Scientist: The target is a cupin from Pseudomonadota, with this sequence: MVGPSQFFTGDVRIDPVWPADSGISASGSFVTFEPGARSAWHTHPAGQQLVVTSGVGLTQQWGGLIQEVRPGDVVWCPPGIKHWHGAAPTTSMTHLAVTATAEGKNVHWLEKVTDEQYSGPRAK

The starting minibinder is: MSEKKYKMKKFLVKFEVDGVVYEQEMKIMIADEEEMKRMIKEDPKIRESLVMAIVFAVVAAELGLEKAREKVKSIDFSKIRVISAEEIKQ

A model of the two together, with the target as the first chain:
């Protein structure tokens, strides 16, 4: 399914893999970002982990530098920490998102990541 | 609270699932390792979700994405035994 333009910039595809249920507390979905695409700033009330499977990704927590991630990397997104993730400007990126649910919620969407923020300084 | 910054850390992770032992070097991006350890100890839902992500990453690396997706549906995550997770210092 297509990532909603309310919560994503650029072209994003979401492919659900498994739902959360009584035996599995976290859902899993693949998310593919085309070059330059990214999520809005957001938090996860019960955290999220990303597993990059292809391409080159970018992620940033609020107040930090943009971090580059590559296939095989795992990103720990702690509960309540405002962050975003997306593809680098020149290549797509796919990751698995494992997202736990708290009280029926797994994400709180915030403002979009501007082009200026997206092009901000990267960690070395 | 001090500035929160992601750091890429390398781990050698060893776990057992369905009687099969897996061992893999993994890079995990963590903003605050002590906070992560505390959350994993205090919240089983957070621990389970992290274990699910790690298991998937290892299985996907070994078997490919299609088979990893199928395998995850059959794994009882409550029966995964973490043998070790040791940081590899560089």
């Amino acid at each position: 399914m297509v990532g909603p333009s309310q919560f994503f910039t650029g072209d994003v595809r979401i492919d659900p893999v498994w739902p959360a249920d009584s035996g599995i507390s976290a859902s899993g979905s693949f998310v593919t970002f085309e070059p330059g695409a990214r999520s809005a700033w957001h938090t996860h009330p019960a955290g999220q982990q990303l597993v990059v499977t292809s391409g080159v990704g970018l992620t940033q927590q609020w107040g930090g530098l943009i971090q580059e991630v590559r296939p095989g990397d795992v990103v720990w997104c702690p509960p309540g920490i405002k962050h975003w993730h997306g593809a680098a400007p020149t290549t797509s990126m796919t990751h698995l998102a494992v997202t736990a649910t708290a009280e029926g919620k797994n994400v709180h969407w915030l403002e979009k990541v501007t082009d200026e923020q997206y092009s901000g300084p990267r960690a070395k | 609270m001090s500035e929160k910054k992601y750091k890429m850390k390398k781990f050698l992770v060893k776990f057992e699932v369905d009687g099969v032992v897996y061992e893999q070097e993994m890079k995990i991006m963590i903003a605050d390792e002590e906070e992560m350890k505390r959350m994993i100890k205090e919240d089983p839902k957070i621990r389970e979700s992290l274990v699910m992500a790690i298991v998937f990453a290892v299985v996907a690396a070994e078997l490919g994405l299609e088979k990893a997706r199928e395998k995850v549906k059959s794994i009882d995550f409550s029966k995964i035994r973490v043998i070790s997770a040791e940081e590899i210092k560089q």

Colleague: All structures and binding effects here are computed predictions, not experimental measurements.

Scientist: The first step mutates binder Leu50 to Met. Does the variant show enhanced predicted affinity over the start?

Colleague: No, it is comparable, so the start remains the running best. From helix 2, either side chain rests against target Gln49 and Trp76. Both are hydrophobic and similar in size, which probably makes them interchangeable here.

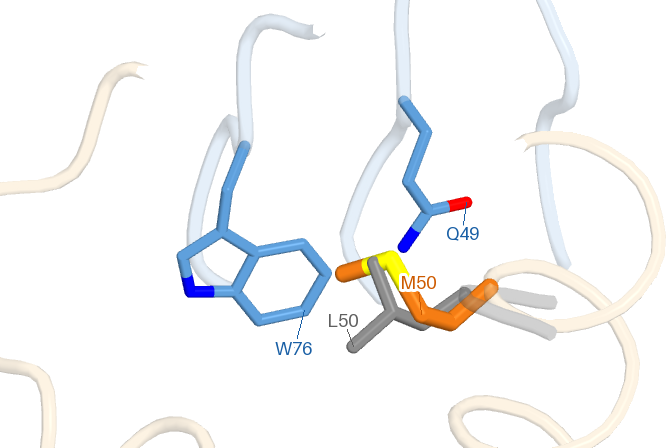
Leu50 to Met beside target Gln49 and Trp76, with the old side chain gray, the new one orange and target residues blue. The close-ups each come from a single predicted structure, whose polar contacts are dashed; the text counts only contacts that most of the models share.

Scientist: Would Lys45 to Thr with Val72 to Phe be a step backward?

Colleague: The prediction is more like standing still, so neither is kept. In helix 2, Lys45 lies against target Ser25, which the shorter threonine only grazes. In helix 3, phenylalanine meets target Trp18 just as valine does, so the larger side chain finds no new partner.

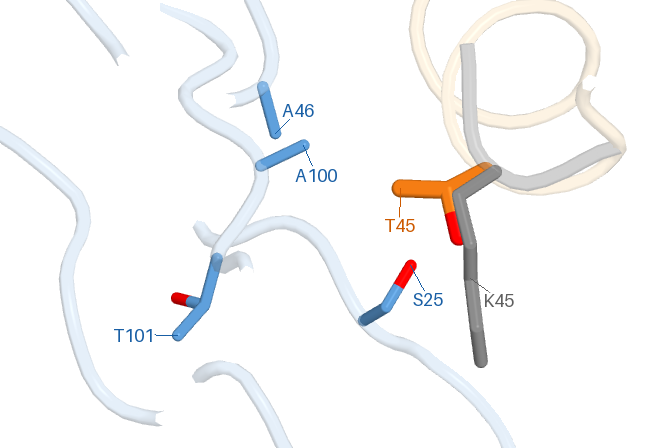
Lys45 to Thr near target Ser25, Ala100 and Thr101.

Scientist: Do Met29 to His and Ser49 to Asn leave binding intact?

Colleague: Yes, predicted binding is essentially untouched, and the running best stays. In a binder loop, His29 retains the backbone hydrogen bonds to target Val74 and Trp76 and adds a bond to Asp73. Binder Asn49, however, lacks serine's hydrogen bond to target Gln49. The gain and loss may offset each other.

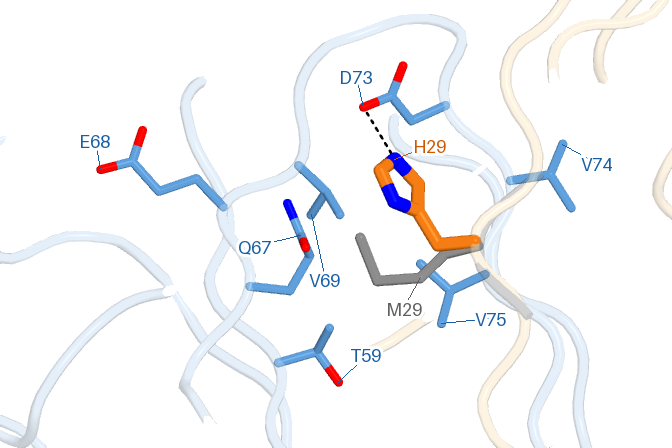
Met29 to His among target Gln67, Val69, Asp73 and Val75.

Scientist: How do Met29 to Leu and Ile46 to Met affect the thermodynamic favorability of binding?

Colleague: It is predicted to be unaffected, and neither carries forward. Binder Leu29 loses target Val69 but holds on to Gln67, Val75 and the backbone bonds. In helix 2, Met46 covers target Trp76 and Pro79 as isoleucine does. Both mutations preserve hydrophobic character, which seems sufficient in this design.

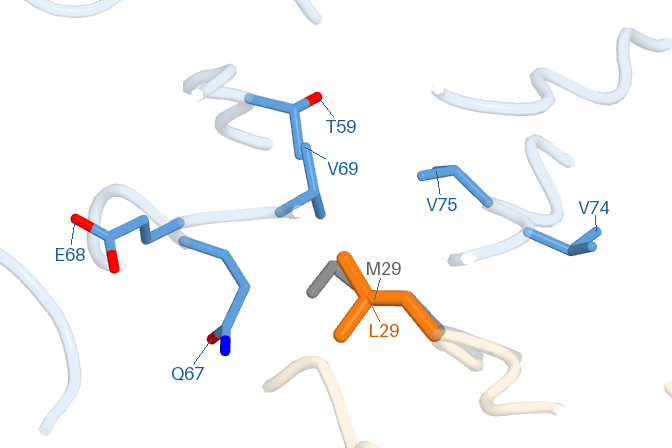
Met29 to Leu near target Gln67, Val69 and Val75.

Scientist: If we mutate Ser49 to Tyr, does the binder hold the target any differently?

Colleague: Yes, its modelled hold weakens, so serine stays. The ring reaches from helix 2 to target Ser25, Ala26 and Ala100, and hydrogen-bonds to Ser25. But the bond to target Gln49 disappears, and binder Ala53 parts from target Val98. The bulk may disturb the helix's fit, costing more than the new contacts return.

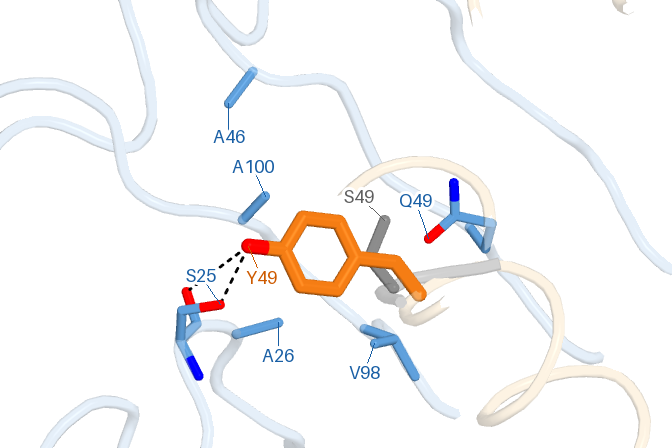
Ser49 to Tyr with target Ser25, Ala26, Gln49 and Ala100.

Scientist: Quick question: do Leu50 to Gln, Ala53 to Phe and Arg69 to Tyr make it bind better?

Colleague: No, predicted binding stays about the same, and none is kept. Binder Gln50 retains leucine's partners, while Phe53 reaches further, to target Leu50, Val51 and Val74. Binder position 69 trades target Val17 and a bond to the Pro16 backbone for Trp18. The whole binder also shifts, making individual effects hard to separate.

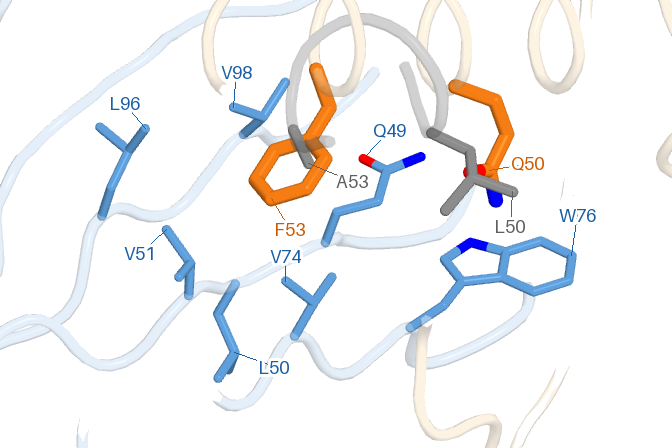
Ala53 to Phe and Leu50 to Gln near target Gln49, Val51, Val74 and Trp76.

Scientist: Does a variant with Glu48 to Gln, Leu50 to Met and Val72 to Ile show enhanced affinity over the running best?

Colleague: Yes, predicted affinity is enhanced, and all three carry forward. In helix 2, Gln48 keeps the hydrogen bond to target Ser25 and adds bonds to the backbone of Gly23 and Ser25. Unlike glutamate, its amide can donate to backbone carbonyls. Binder Met50 and Ile72 keep their predecessors' partners, so Gln48 is a plausible contributor, though this step doesn't isolate it.

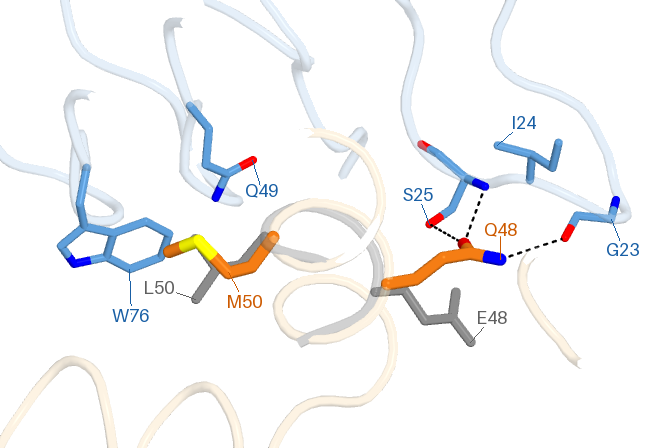
Glu48 to Gln and Leu50 to Met with target Gly23, Ser25, Gln49 and Trp76.

Scientist: Would Lys73 to Ile with Phe77 to Tyr set this binder back?

Colleague: No, it is a predicted step forward and becomes the running best. In helix 3, position 73 moves from target Val17 to Trp18, whose ring suits a hydrophobic neighbor. Binder Tyr77 reaches from a loop to target Ile24, where phenylalanine has no lasting contact. Either mutation, or both, could be responsible.

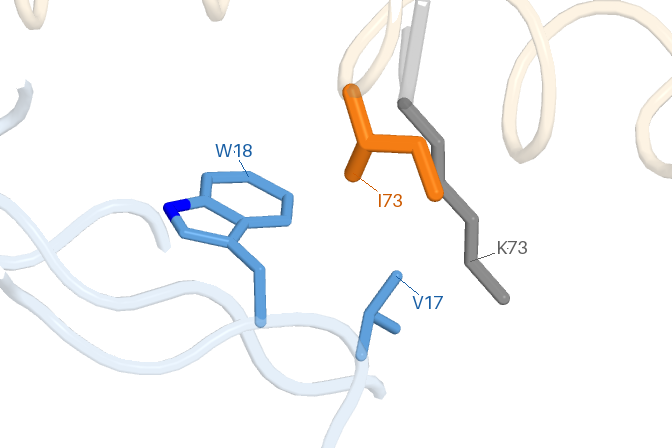
Lys73 to Ile beside target Val17 and Trp18.

Scientist: Is binding left intact by Met36 to Ser, Ala53 to Tyr and Arg69 to Val?

Colleague: No, predicted binding is severely impaired, and all are dropped. In helix 1, serine loses methionine's contact with target Trp76. Binder position 53 leaves target Gln49 for Val51 and Val74, and position 69 leaves target Val17 and Phe30 for Trp18. Uncovering hydrophobic surface or crowding helix 2 could explain it, but no single mutation can be blamed.

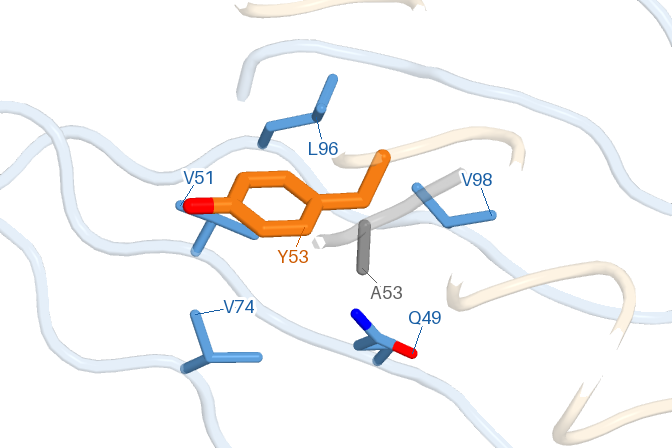
Ala53 to Tyr near target Gln49, Val51 and Val74.

Scientist: What does returning Ile72 to Val do to the favorability of binding?

Colleague: It goes up in the prediction, giving a new running best. Both side chains touch target Trp18. Elsewhere, binder Met52 gains target Ala26, while other contacts go, including binder Gln48's bond to the target Ser25 backbone. The contacts don't clearly explain the gain, and size alone is doubtful, since phenylalanine is tolerated here in an earlier pair.

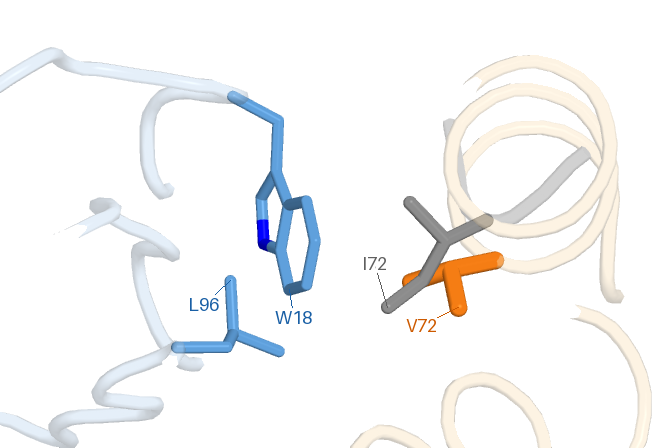
Ile72 to Val beside target Trp18 and Leu96.

Scientist: If we swap in Met29 to Leu and Met50 to Leu, does the hold change?

Colleague: Yes, it is predicted to loosen, so both methionines stay. In the running best, binder Met29 now nestles among target Thr59, Gln61, Cys77, Ile81 and His83. Leucine lies against target Gln67 and Val75 instead, while position 50 keeps its partners. Losing that niche may matter, and would fit Leu29 being tolerated earlier, when methionine sits elsewhere.

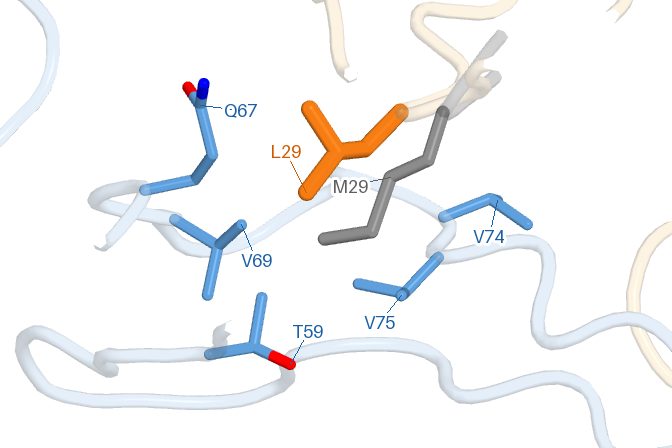
Met29 to Leu near target Thr59, Gln67 and Val75, with the old binder laid onto the new pose.

Scientist: Does Lys45 to Arg make the binder bind better?

Colleague: No, computed binding stays about the same, and lysine remains. Lysine hydrogen-bonds to the backbone of target Thr101, whereas arginine only brushes that loop. The bond seems to be worth little, perhaps because water competes for it.

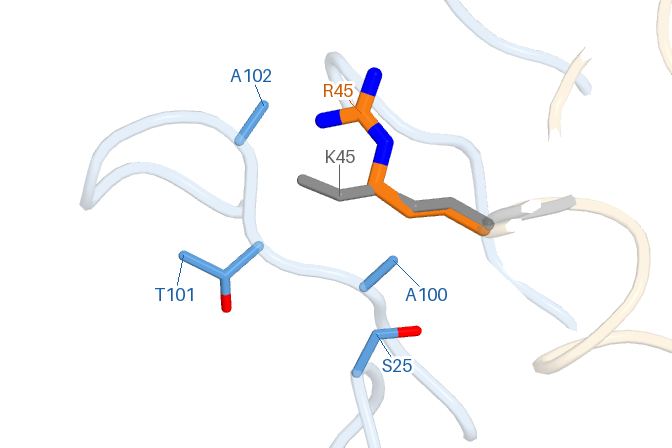
Lys45 to Arg near target Ser25, Thr101 and Ala102.

Scientist: Is affinity enhanced over the running best with Ile40 to Met and Phe56 to Tyr?

Colleague: No, predicted affinity is greatly diminished, and neither is kept. In helix 1, Met40 loses isoleucine's contact with target Trp76. In helix 2, Tyr56 still meets target Phe30, Val51 and Leu96, but exchanges Trp18 for Thr53. Placing a hydroxyl in such a hydrophobic patch may be costly, though the loss could come from either mutation.

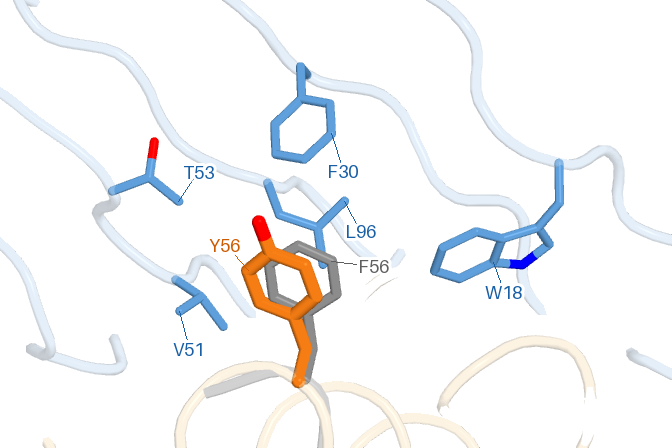
Phe56 to Tyr among target Trp18, Phe30, Val51, Thr53 and Leu96.

Scientist: Would Met50 to Arg be a step backward?

Colleague: Yes, modelled binding worsens sharply, so methionine stays. Arginine still lies against target Gln49 and Trp76, but binder Ile46 loses its contact with that tryptophan. The likely cost is a long, charged side chain partly buried without a countercharge. Neutral glutamine is tolerated here in an earlier combination, which points to charge or size more than polarity.

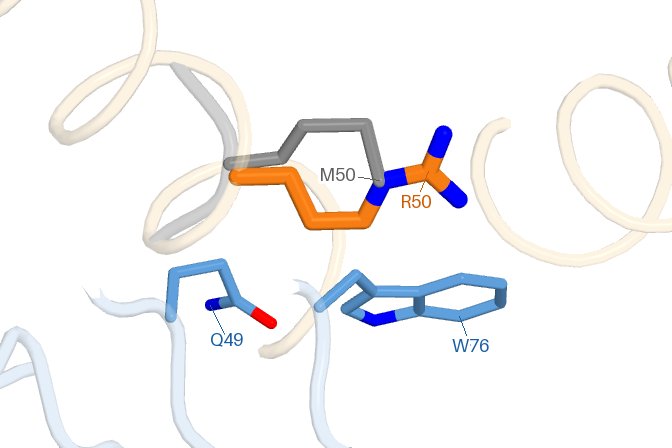
Met50 to Arg beside target Gln49 and Trp76.

Scientist: Does Met50 to Leu by itself leave binding intact?

Colleague: Yes, it is essentially unchanged in the prediction, and the running best stands. Leucine only skims target Gln49 here and lacks methionine's contact with Trp76, apparently at little cost. That suggests the earlier paired loss comes from Met29 to Leu, alone or through the combination.

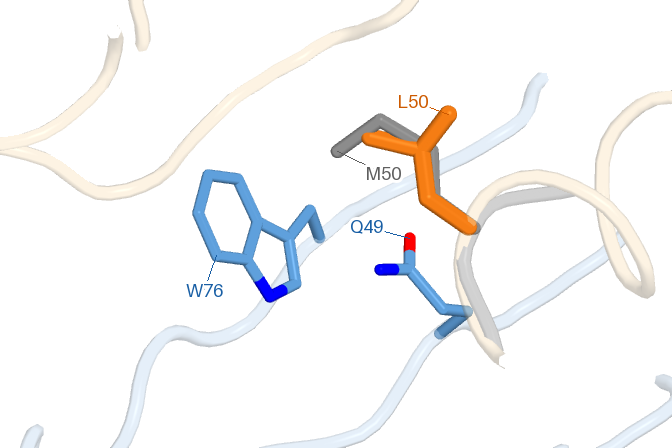
Met50 to Leu beside target Gln49 and Trp76.

Scientist: How is the favorability of binding affected by Met29 to Ala, Met39 to Phe and Ala57 to Gln?

Colleague: It is predicted to go down, so none carries forward. Binder Ala29 touches target Val75 but leaves methionine's niche. Binder Phe39 keeps target Trp76 and Pro79, and Gln57 keeps target Val51, although neighboring Phe56 loses it. The salt bridge from binder Lys27 to target Asp73 also goes. This fits a role for Met29 without proving it.

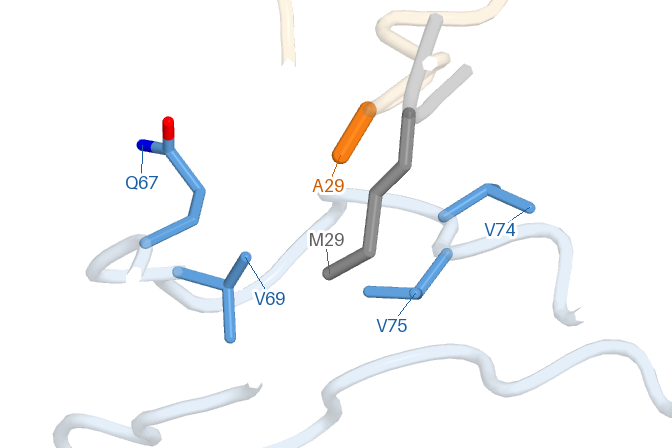
Met29 to Ala near target Val74 and Val75, with the old binder laid onto the new pose.

Scientist: With Lys27 to Glu, Lys45 to Glu and Ile46 to Val, does the binder hold on any differently?

Colleague: Not really; the predicted hold is as before, and none is kept. In strand 2, Glu27 gives up the salt bridge to target Asp73 but retains the backbone bonds to Val74 and Trp76. Binder position 45 switches its hydrogen bond from target Thr101 to Ser25, and Val46 keeps target Trp76 while losing Pro79. Backbone pairing may matter more than charge on this strand.

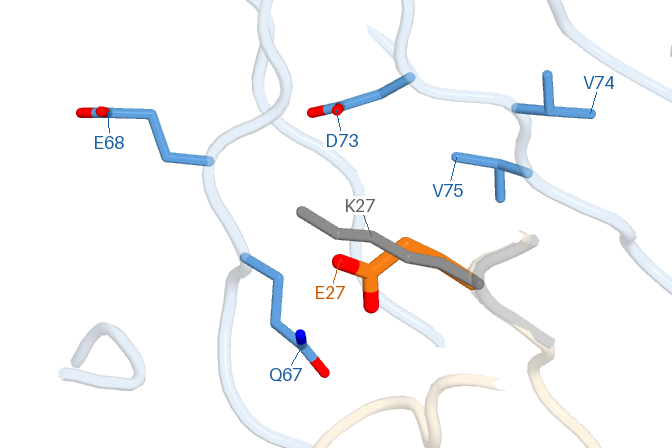
Lys27 to Glu near target Asp73, Val74 and Val75.

Scientist: Quick question: does Met26 to Trp improve binding?

Colleague: No, expected binding is about the same, so methionine stays. From strand 2, tryptophan keeps target Val74, reaches Trp76 and hydrogen-bonds to Gln49. Meanwhile, binder Met50, Phe56 and Leu65 lose target Trp76, Val51 and Thr53, respectively. The large ring seems to redistribute contacts without a net benefit.

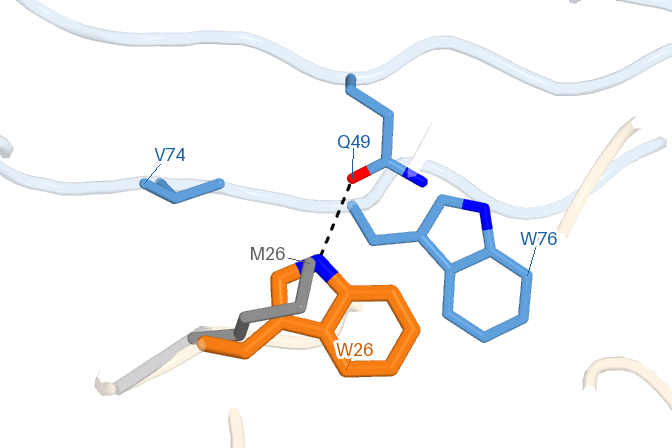
Met26 to Trp with target Gln49, Val74 and Trp76.

Scientist: Which design is best overall?

Colleague: The one from the Ile72 to Val step, which is predicted to bind far better than the start, with a confidently modelled interface. Its net mutations are Glu48 to Gln, Leu50 to Met, Lys73 to Ile and Phe77 to Tyr. Its sequence is: MSEKKYKMKKFLVKFEVDGVVYEQEMKIMIADEEEMKRMIKEDPKIRQSMVMAIVFAVVAAELGLEKAREKVISIDYSKIRVISAEEIKQ

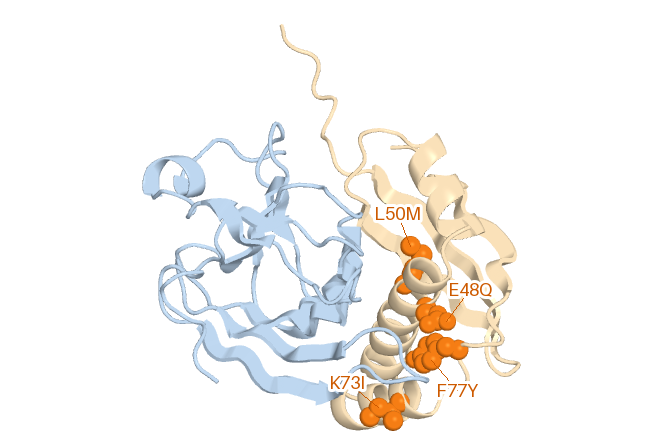
The final complex, with the target pale blue, the binder pale orange and side chains that differ from the start as orange spheres.

Scientist: What does this target want from a binder?

Colleague: The predictions favor backbone pairing surrounded by hydrophobic side chains. Binder Lys27 and Met29 pair with the target strand carrying Val74 and Trp76, and the long, flexible Met29 reaches toward target Ile81 and His83. Binder Met36, Met39, Ile40, Ile46 and Met50 gather around target Trp76, with leucine also acceptable at position 50. Binder Phe56 covers target Trp18, Phe30, Val51 and Leu96, while binder Met52, Val72 and Ile73 also meet Trp18, with valine preferred to isoleucine at 72. Binder Gln48 offers a neutral hydrogen-bonding partner to target Ser25, and positions 27 and 45 appear tolerant of either charge.

The predictions disfavor arginine at binder position 50 and tyrosine at 49. Less certainly, because the mutations come in groups, they argue against shortening Met29, removing helix 1's contacts with target Trp76, or putting tyrosine at binder position 53 or 56. Larger side chains that add contacts while disturbing existing ones bring no predicted gain.